The target was the LigA protein from Actinomycetes: MWHASMEVNMAVRFRLGSYTPVEGDPLGRSSVGFFPRMTEEEAWKAGRGCWKMSAEKLPRVRFALVVAEGAVRAVAEVTDFTAHGDRVALEGSLLGAGHPMYDAYIGQPDPVDNGSMNPVGYVALPEEQQFLMRACACGCGATSERDFLPGHETRAIMDRVREHFDGNPLKFVQWIDNTLASAAIVSGRQPS

The starting binder was an antibody Fv, its heavy (H:) and light (L:) chains each numbered sequentially: VH: EVQLVQSGAEVKKPGESLKISCKGSGYRFLYYAIGWVRQMPGKGLEWMGYIYPGSSEIRYSEKFKVQVTISADKSISTAYLQWSSLKASDTAMYYCARDSNSLYNFGPLDVWGQGTLVTVSS VL: DIVMTQTPLSLSVTPGQPASISCRSSQSLVDDDGLTSLHWYLQKPGQSPQLLIYEASNRFSGVPDRFSGSGSGTDFTLKISRVEAEDVGVYYCMQNYALPLTFGQGTKVEIK

Co-folded model of the target and the binder:
Amino acid sequence: MWHASMEVNMAVRFRLGSYTPVEGDPLGRSSVGFFPRMTEEEAWKAGRGCWKMSAEKLPRVRFALVVAEGAVRAVAEVTDFTAHGDRVALEGSLLGAGHPMYDAYIGQPDPVDNGSMNPVGYVALPEEQQFLMRACACGCGATSERDFLPGHETRAIMDRVREHFDGNPLKFVQWIDNTLASAAIVSGRQPS
Amino acid sequence: EVQLVQSGAEVKKPGESLKISCKGSGYRFLYYAIGWVRQMPGKGLEWMGYIYPGSSEIRYSEKFKVQVTISADKSISTAYLQWSSLKASDTAMYYCARDSNSLYNFGPLDVWGQGTLVTVSS
Amino acid sequence: DIVMTQTPLSLSVTPGQPASISCRSSQSLVDDDGLTSLHWYLQKPGQSPQLLIYEASNRFSGVPDRFSGSGSGTDFTLKISRVEAEDVGVYYCMQNYALPLTFGQGTKVEIK
């Protein structure tokens, strides 16, 4: 099913505050926030929840960045989420050296530049594009950022012409015209 | 009961220093930011800045950045607003206010102190 | 800075009549999650401001049903369905989408 907007999938960024001991945390943690020499795993556990987040955006989030003191402290691939009242926590796997998202962002400045106070931010990251590629709809086996590689729209059409119309575009055009005329009759819409 | 209690009214002369306080009670002080808001006589509300006591992050409105210092003492759940050299134009009511949800997300200013009237005149 | 513009700046209302206050922001206050960072406060005479409406349309705890907030993007409205004597004061909209936090100029509501 096609969505009306051409929404680009986005990484999510969570910004930590300072280390704070907590009680009754929804994820059972004894503390949240950043502390010096925090590991990447500790940063992820501190930053993965619990946040107010849009239900519409959650299915489109594949990568998460945890930021503290202006720098990316952890990079994770998101696999699921859990609800905690009106908030969510992300489930995911930490990424490591060799992964394009990790290599590009770990230790780098916060990539979210939206001017908002919200510690939850979203950003389109160039390195994510290779994970958003989809199979070309023409069936060639190649991948594309769009439904088709350039020019493969025509290939897909001509493949159907070859398969169903003996490679004869006139037969296809006639079939379209006849089908549309029949659909107009069935729908009760008559040419005047 | 969540409360912010401010220090009492001050009458000062130009050039004097001043530090006013805002003590939070009834909640976990480190979990919530404290903002400062100025209201000049007969005027509207102006946000001056905030401090997150848990992270020690301090942000100022550009207008106030060099005029005041915001700080906190975590051990007594108290935020401060401080001038090194008062001017007559600093005469105003000063409010502290708590951000309703700074630990996980930002929120509105939901609890306000009673205000501290600062009068600066020769 | 996000400029918040309120209209009217002053309003004189007969008790029991409705009142409507407009607030316009110089940019959208809707973040990527669809949250609207627009809030309404009332400062009664001699008192501190108090939160009435948060996130454009949600009444804060203890706020009477006669108060309602609406709007989207850059245009917001606070409505009081039947003004009572206790509603006298100055109403402010405030945005916390971005720093610095900014308030509207205020709308003074008086009983005629």
């Amino acid at each position: 099913m096609w969505h009306a907007s051409m929404e680009v999938n986005m990484a999510v960024r969570f910004r930590l505050g300072s280390y704070t001991p907590v009680e009754g945390d929804p994820l059972g943690r004894s503390s949240v926030g950043f502390f010096p020499r925090m590991t990447e795993e500790e940063a992820w556990k501190a930053g993965r929840g619990c946040w107010k987040m849009s239900a519409e955006k959650l299915p489109r989030v594949r990568f998460a960045l945890v930021v503290a003191e202006g720098a990316v402290r952890a990079v994770a691939e998101v696999t699921d989420f859990t609800a905690h009242g009106d908030r969510v926590a992300l489930e995911g796997s930490l990424l490591g050296a060799g992964h394009p998202m990790y290599d590009a962002y770990i230790g780098q400045p916060d990539p979210v530049d939206n001017g908002s106070m919200n510690p939850v931010g979203y950003v389109a990251l160039p390195e994510e594009q290779q994970f958003l590629m989809r199979a070309c709809a023409c069936g060639c086996g190649a991948t594309s950022e769009r439904d088709f590689l350039p020019g493969h729209e025509t290939r897909a059409i001509m493949d159907r012409v070859r398969e169903h119309f003996d490679g004869n575009p006139l037969k296809f055009v006639q079939w379209i015209d006849n089908t549309l005329a029949s659909a107009a009759i069935v729908s009760g819409r008559q040419p005047s | 009961e969540v409360q912010l209690v401010q220090s009492g009214a001050e009458v000062k002369k130009p050039g004097e220093s001043l530090k006013i306080s805002c003590k939070g009670s009834g909640y976990r002080f480190l979990y919530y930011a404290i903002g400062w808001v100025r209201q000049m006589p007969g005027k509207g509300l102006e946000w001056m800045g905030y401090i997150y006591p848990g992270s020690s992050e301090i942000r100022y409105s550009e207008k106030f950045k060099v005029q005041v210092t915001i700080s906190a003492d975590k051990s007594i759940s108290t935020a401060y607003l401080q001038w090194s050299s008062l001017k007559a134009s600093d005469t105003a009511m000063y409010y502290c206010a708590r951000d309703s949800n700074s630990l996980y997300n930002f929120g509105p200013l939901d609890v306000w102190g009673q205000g501290t009237l600062v009068t600066v005149s020769s | 800075d996000i400029v918040m513009t309120q209209t009217p700046l002053s309003l004189s209302v007969t008790p029991g009549q409705p009142a409507s206050i407009s607030c316009r922001s110089s940019q959208s206050l809707v973040d990527d999650d669809g949250l609207t960072s627009l809030h309404w406060y009332l400062q009664k005479p001699g008192q501190s401001p108090q939160l009435l409406i948060y996130e454009a349309s949600n009444r804060f705890s203890g706020v009477p049903d006669r108060f309602s907030g609406s709007g989207s993007g850059t245009d917001f409205t606070l409505k009081i369905s039947r003004v009572e004597a206790e509603d006298v004061g100055v109403y402010y909209c405030m945005q916390n989408y971005a720093l610095p936090l900014t308030f509207g100029q205020g709308t003074k509501v008086e009983i005629k």

All structures and outcomes here were computed by comparing predicted complexes, and none was measured.

In round 1, the predicted binding call for L:L101H was a loss. In CDR-L3, L:Leu101 had rested against target Met117, which the histidine only grazed. A polar ring was probably a poorer partner than leucine for the greasy methionine side chain. Although H:Arg28 gained a salt bridge to target Glu23, the starting design remained the parent, the best design so far.

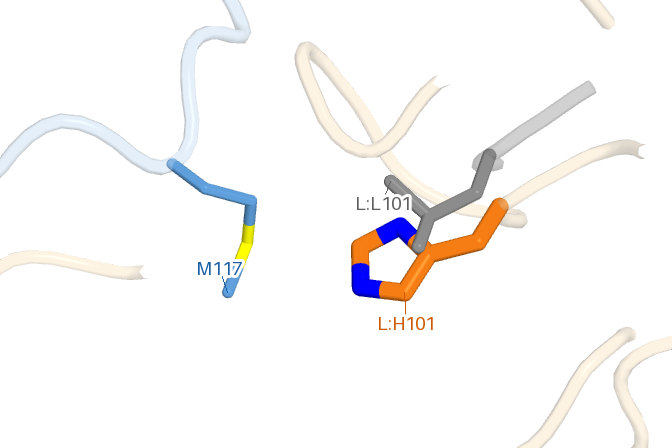
L:L101H beside target Met117, with the old side chain gray, the new one orange and the target blue, as in all close-ups. The close-ups each come from a single predicted structure, whose polar contacts are dashed; the discussion ignores those that don't recur across predictions.

The short version for H:S55D in round 2 was likely no change in binding. H:Ser55 of CDR-H2 lay against target Ser18, and aspartate kept that contact while adding a hydrogen bond. Such a bond may only repay the cost of pulling a charged group away from water. The edit was not kept.

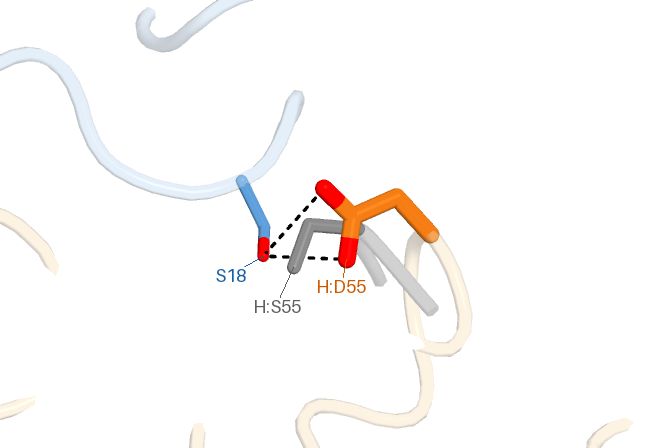
H:S55D near target Ser18, with the old binder laid onto the new pose.

In round 3, the model suggested that H:S102D greatly enhanced recognition of the target. H:Ser102 in CDR-H3 had no stable partner, whereas aspartate formed a salt bridge with target Arg87. Nearby, H:Tyr104 gained contact with target Val32. Pairing a carboxylate with the positive arginine was the likeliest source of the gain, and this variant became the parent.

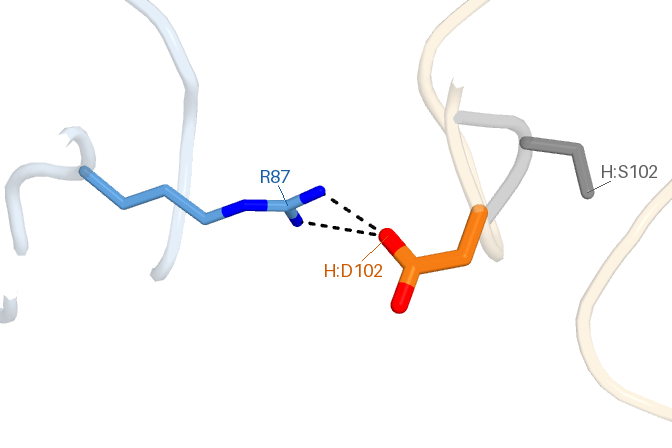
H:S102D near target Arg87, with the old binder laid onto the new pose.

The H:S55D + L:D31H variant of round 4 suffered a large loss of predicted affinity. H:Asp55 again hydrogen-bonded to target Ser18. In CDR-L1, L:Asp31 had bonded to target Asn118, but histidine leaned on that residue and bonded to target Ser116. Its neighbour L:Asp33 lost contact with target Met53 and its bonds to Ser54 and Tyr122. Since H:S55D alone had been neutral on the earlier parent, suspicion fell on the histidine, whose ring may have unsettled the loop. Both edits were dropped.

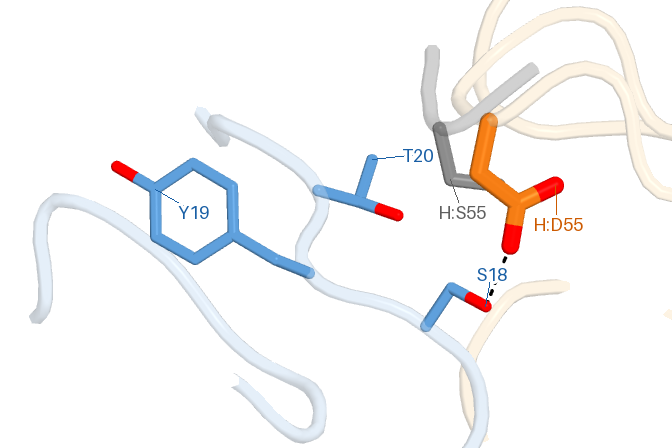
H:S55D with target Ser18, Tyr19 and Thr20.

In round 5, H:G54L made for a far worse predicted binder. H:Gly54 in CDR-H2 had only brushed target Tyr19 and Thr20. Leucine pressed against target Thr20 and Pro21, and other contacts appeared, but H:Ser55 came away from target Ser18. The loop may have needed the small size or backbone freedom of glycine more than extra contact. The parent stayed.

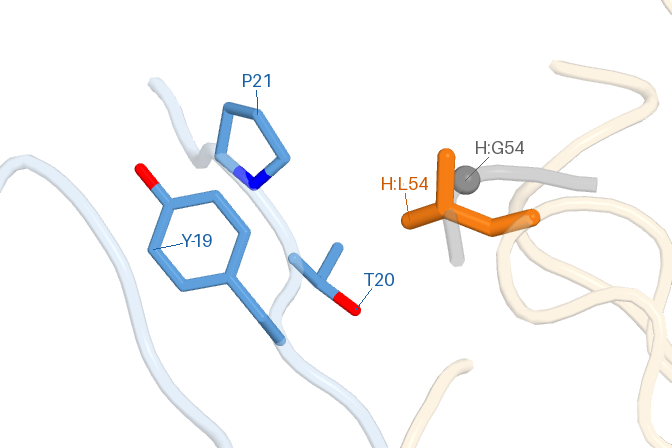
H:G54L with target Tyr19, Thr20 and Pro21.

What L:D33I + L:Y97N did to modelled binding in round 6 was weaken it severely. L:Asp33 had hydrogen-bonded to target Tyr122 and the Ser54 backbone. Isoleucine, whose side chain cannot make such bonds, lay against target Lys52, Met53, Ser54 and Val120. In CDR-L3, L:Asn97 kept the backbone pairing with target Met117 but lost the tyrosine's bond to Asn114 and contact with Ser116. Either edit could have done the damage, and neither was kept.

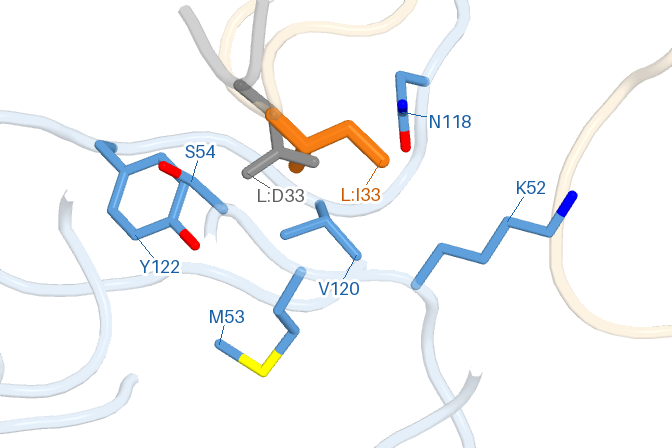
L:D33I with target Lys52, Met53, Ser54, Asn118, Val120 and Tyr122.

For H:F106I + L:G34D in round 7, the computed binding call was a gain. H:Ile106 in CDR-H3 touched target Met117, as phenylalanine had. L:Gly34 in CDR-L1 had lacked a partner, and aspartate put a negative charge near target Glu56, hardly an attractive pairing. Elsewhere, H:Tyr104 gained hydrogen bonds to target Thr20 and the Ser18 backbone, and the H:Asp102 backbone bonded to target Arg87, while some light-chain contacts lapsed. The smaller isoleucine may have let CDR-H3 settle differently, but this round could not separate the edits. Both entered the new parent.

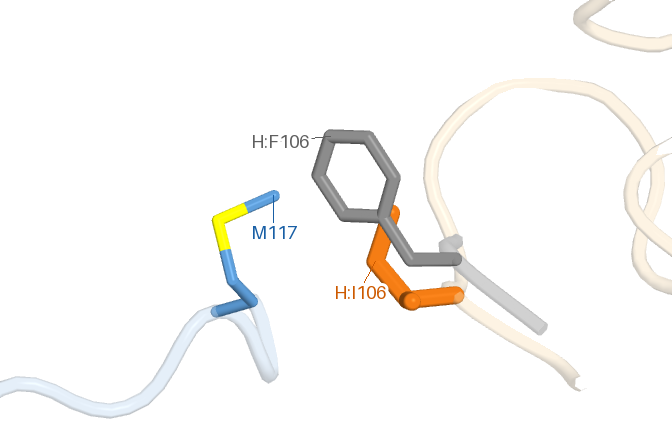
H:F106I beside target Met117.

Round 8 tried L:D31N, and the short version was likely worse binding. L:Asp31 had hydrogen-bonded to target Ser116 and Asn118, while asparagine held only Ser116. Farther off, H:Asp102 and H:Asn105 lost hydrogen bonds to target Arg87. The swap barely altered size, and it was unclear whether the local or the distant losses mattered. The parent kept its aspartate.

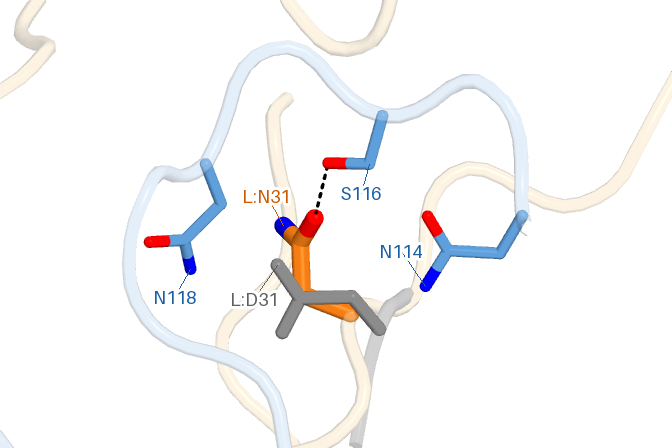
L:D31N with target Asn114, Ser116 and Asn118.

In round 9, the model suggested that L:D33T + L:Y97F hardly affected recognition. L:Thr33 kept the aspartate's bond to target Asn118 and contacts with Val120 and Tyr122, but let go of Met53 and Ser54. L:Phe97, lacking the hydroxyl, lost the bond to target Asn114 yet still met Ser116 and the Met117 backbone. A small polar residue and an aromatic ring apparently preserved what the round 6 pair had not. The parent was unchanged.

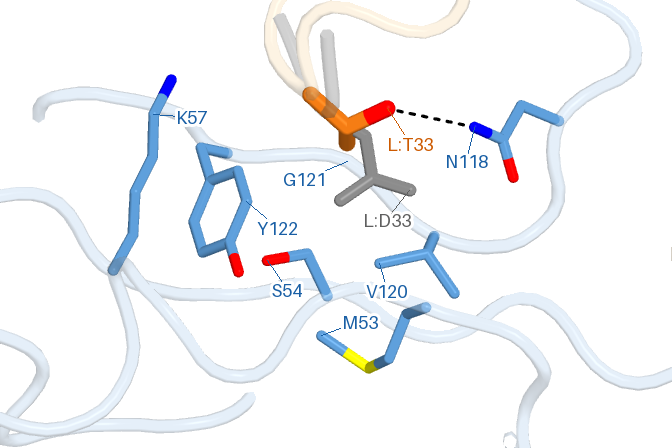
L:D33T with target residues including Met53, Ser54, Asn118, Val120 and Tyr122.

The H:N101E variant of round 10 gained predicted affinity. H:Asn101 in CDR-H3 had touched and hydrogen-bonded to target Lys52. The longer, charged glutamate formed salt bridges with both Lys52 and Arg87 of the target, which seemingly outweighed its closeness to the negative Asp86. Surrounding bonds shifted too: H:Asn105 reached the target Cys50 backbone and the H:Ile106 backbone bonded to target Lys52, while H:Asp102 and H:Asn105 gave up hydrogen bonds to target Arg87. This variant became the parent.

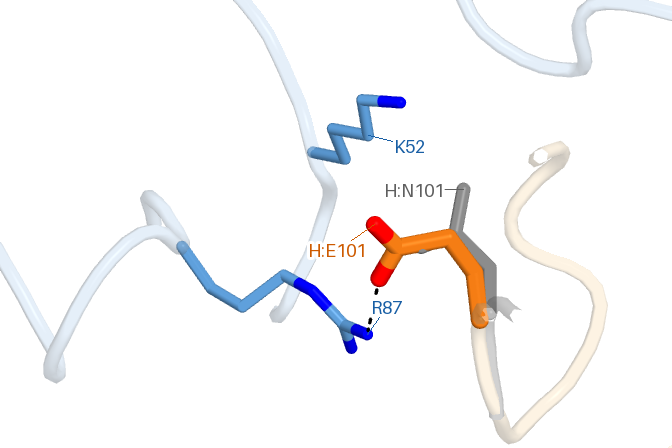
H:N101E with target Lys52 and Arg87.

In round 11, H:Y31E made for an essentially unchanged binder in the prediction. H:Tyr31 of CDR-H1 had covered target Val22 and bonded to the Glu23 backbone. Glutamate kept only the bond, and H:Tyr104 loosened its hold on target Ser18 and Thr20. The ring therefore looked dispensable, but the edit was not adopted.

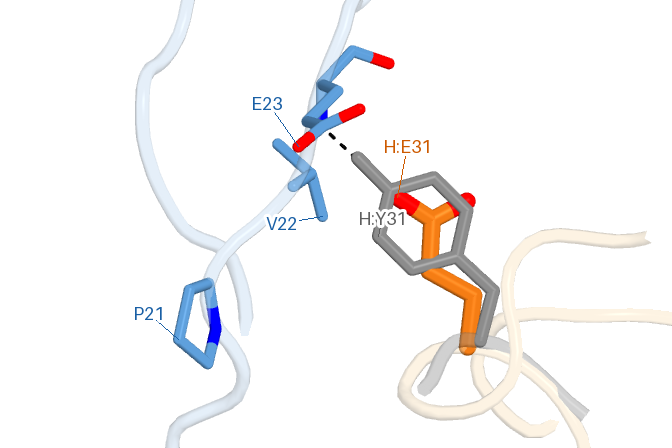
H:Y31E with target Pro21, Val22 and Glu23.

What H:G54F + H:L103G did in round 12 was sharply weaken predicted binding. H:Phe54 spread over target Tyr19, Thr20 and Pro21, which glycine had only skimmed, and H:Ser55 again lost target Ser18. In CDR-H3, removing the H:Leu103 side chain removed its contact with target Val22. The result echoed the trouble with bulk in round 5, though the missing leucine could also have contributed. Both edits were discarded.

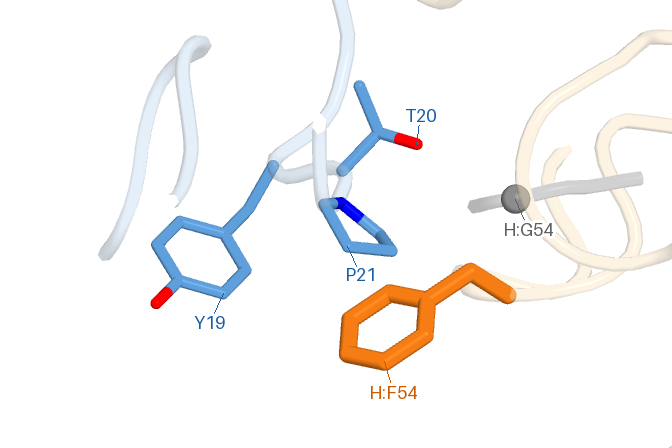
H:G54F with target Tyr19, Thr20 and Pro21.

The predicted binding call for L:L99V in round 13 was no change. Leucine and valine at this CDR-L3 position both sat against target Met117, so a shorter hydrophobic side chain seemed sufficient. The parent retained leucine.

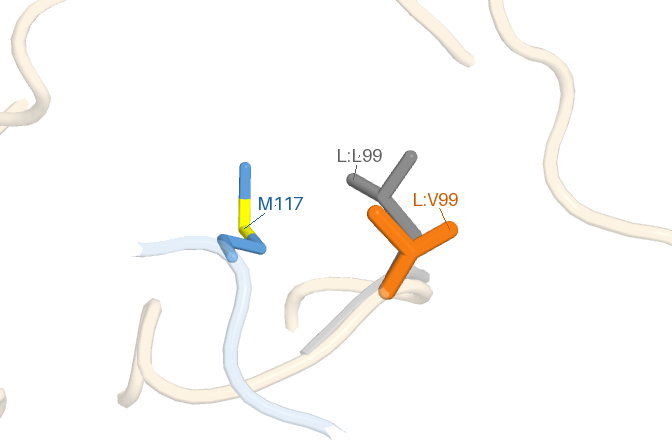
L:L99V beside target Met117.

The short version for L:D34G in round 14 was that binding likely stayed the same. L:Asp34 had only a glancing contact with target Lys57, and the restored glycine had no lasting partner. Undoing this half of round 7 cost little, which pointed to H:F106I as the probable source of that gain. The parent continued with aspartate.

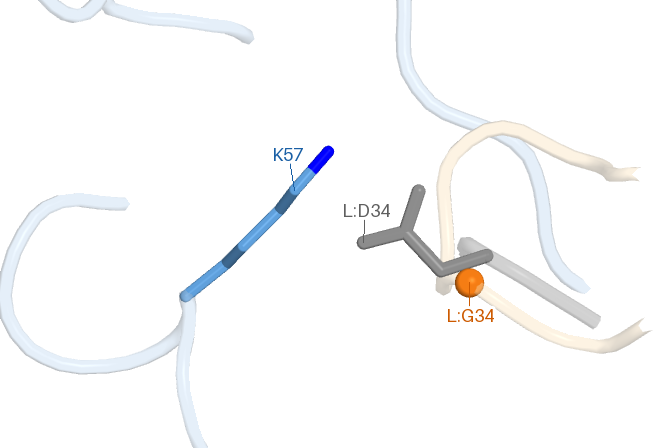
L:D34G near target Lys57.

In round 15, the model suggested that H:Y50N left recognition about where it was. H:Tyr50 in CDR-H2 had scarcely reached target Met117, and asparagine made no consistent contact. H:Tyr104 also lost its bond to target Thr20 without evident cost. The edited position appeared peripheral, and the parent stood.

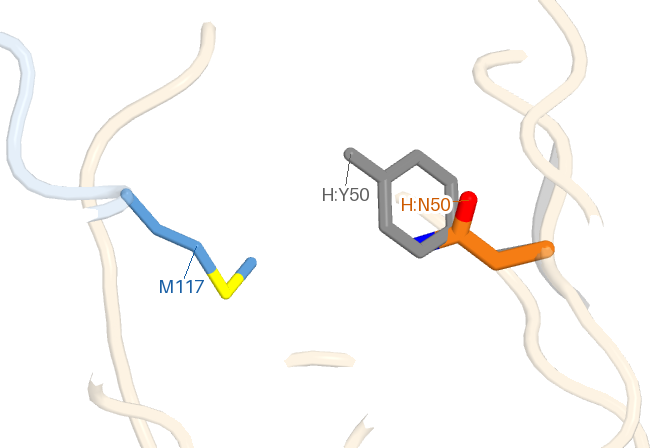
H:Y50N near target Met117.

The L:D31L variant of round 16 roughly kept its predicted affinity. Leucine rested on target Asn118 where aspartate had hydrogen-bonded to it, while L:Asp32 gained contact with target Gly121 and a bond to the Tyr122 backbone. Neither charge nor a side-chain hydrogen bond thus seemed essential at L:31 in this parent. The contacts did not clearly explain why leucine was tolerated when asparagine, on an earlier parent, was not. The edit was left out.

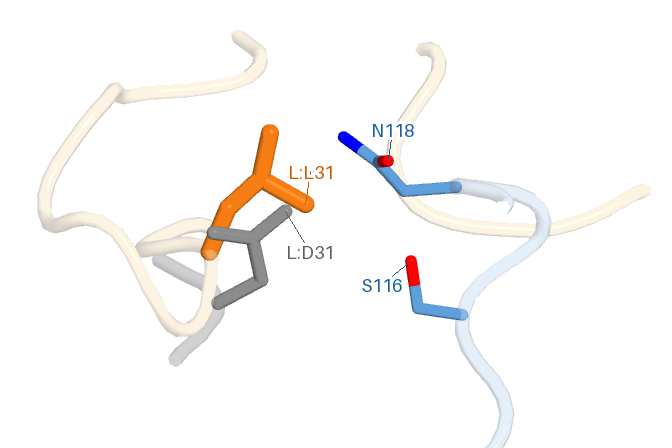
L:D31L with target Ser116 and Asn118.

In round 17, H:E57R + L:D32S made for a binder of about the same expected strength. In CDR-H2, H:Arg57 hydrogen-bonded to target Ser18 as glutamate had, despite the reversed charge, which fitted a hydroxyl's ability to donate or accept. L:Ser32 lost the aspartate's bonds to target Lys57 and Asn114, but stayed against Tyr122 and bonded to its backbone. New bonds from L:Asp31 to target Asn114 and Ser116 may have compensated. Neither edit was carried forward.

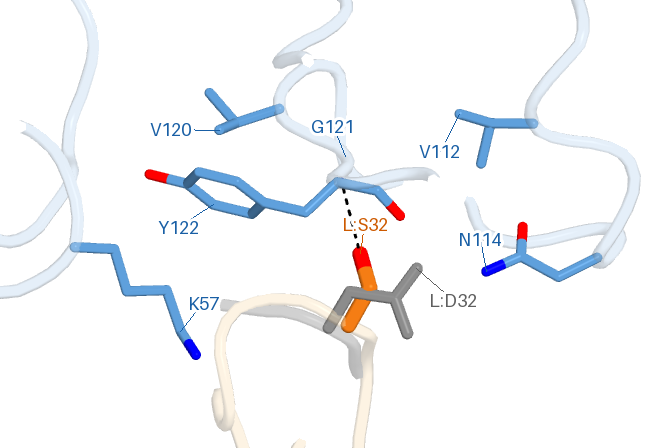
L:D32S with target Lys57, Val112, Asn114, Val120, Gly121 and Tyr122.

The best design overall was the parent from round 10, carrying H:N101E + H:S102D + H:F106I + L:G34D, and it was predicted to bind far better than the start: VH: EVQLVQSGAEVKKPGESLKISCKGSGYRFLYYAIGWVRQMPGKGLEWMGYIYPGSSEIRYSEKFKVQVTISADKSISTAYLQWSSLKASDTAMYYCARDSEDLYNIGPLDVWGQGTLVTVSS VL: DIVMTQTPLSLSVTPGQPASISCRSSQSLVDDDDLTSLHWYLQKPGQSPQLLIYEASNRFSGVPDRFSGSGSGTDFTLKISRVEAEDVGVYYCMQNYALPLTFGQGTKVEIK

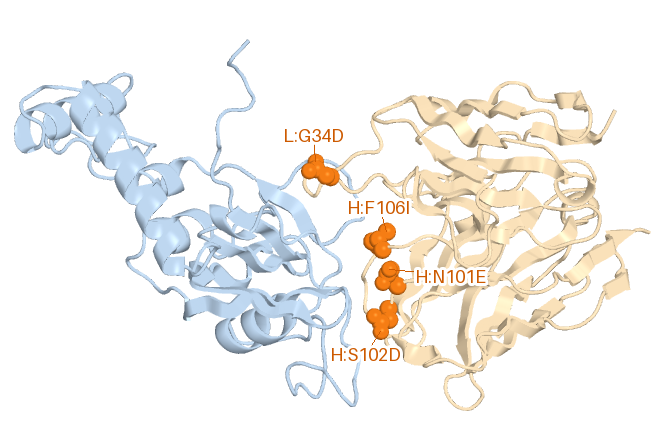
The whole final complex, with the target pale blue, the binder pale orange and the side chains that differ from the start as orange spheres.

Above all, the predictions favored acidic side chains in CDR-H3 facing the target's basic residues, with H:Asp102 at Arg87 and H:Glu101 reaching both Lys52 and Arg87. L:Glu55 also paired with target Lys52, and H:Tyr104 and H:Asn105 bonded to the target backbone, though these positions were never varied. Around target Met117, the predictions favored aliphatic side chains: probably isoleucine over phenylalanine at H:106, leucine over histidine at L:101, and either leucine or valine at L:99.

The modelled interface also did well with a small polar residue at L:33 together with an aromatic ring at L:97, and with aspartate or leucine at L:31. It tolerated the substitutions tried at H:31, H:50, H:55, H:57, L:32 and L:34. The predictions argued against asparagine and probably histidine at L:31, against combining isoleucine at L:33 with asparagine at L:97, and against bulk at H:54, where glycine fared best even though larger side chains touched more of the target.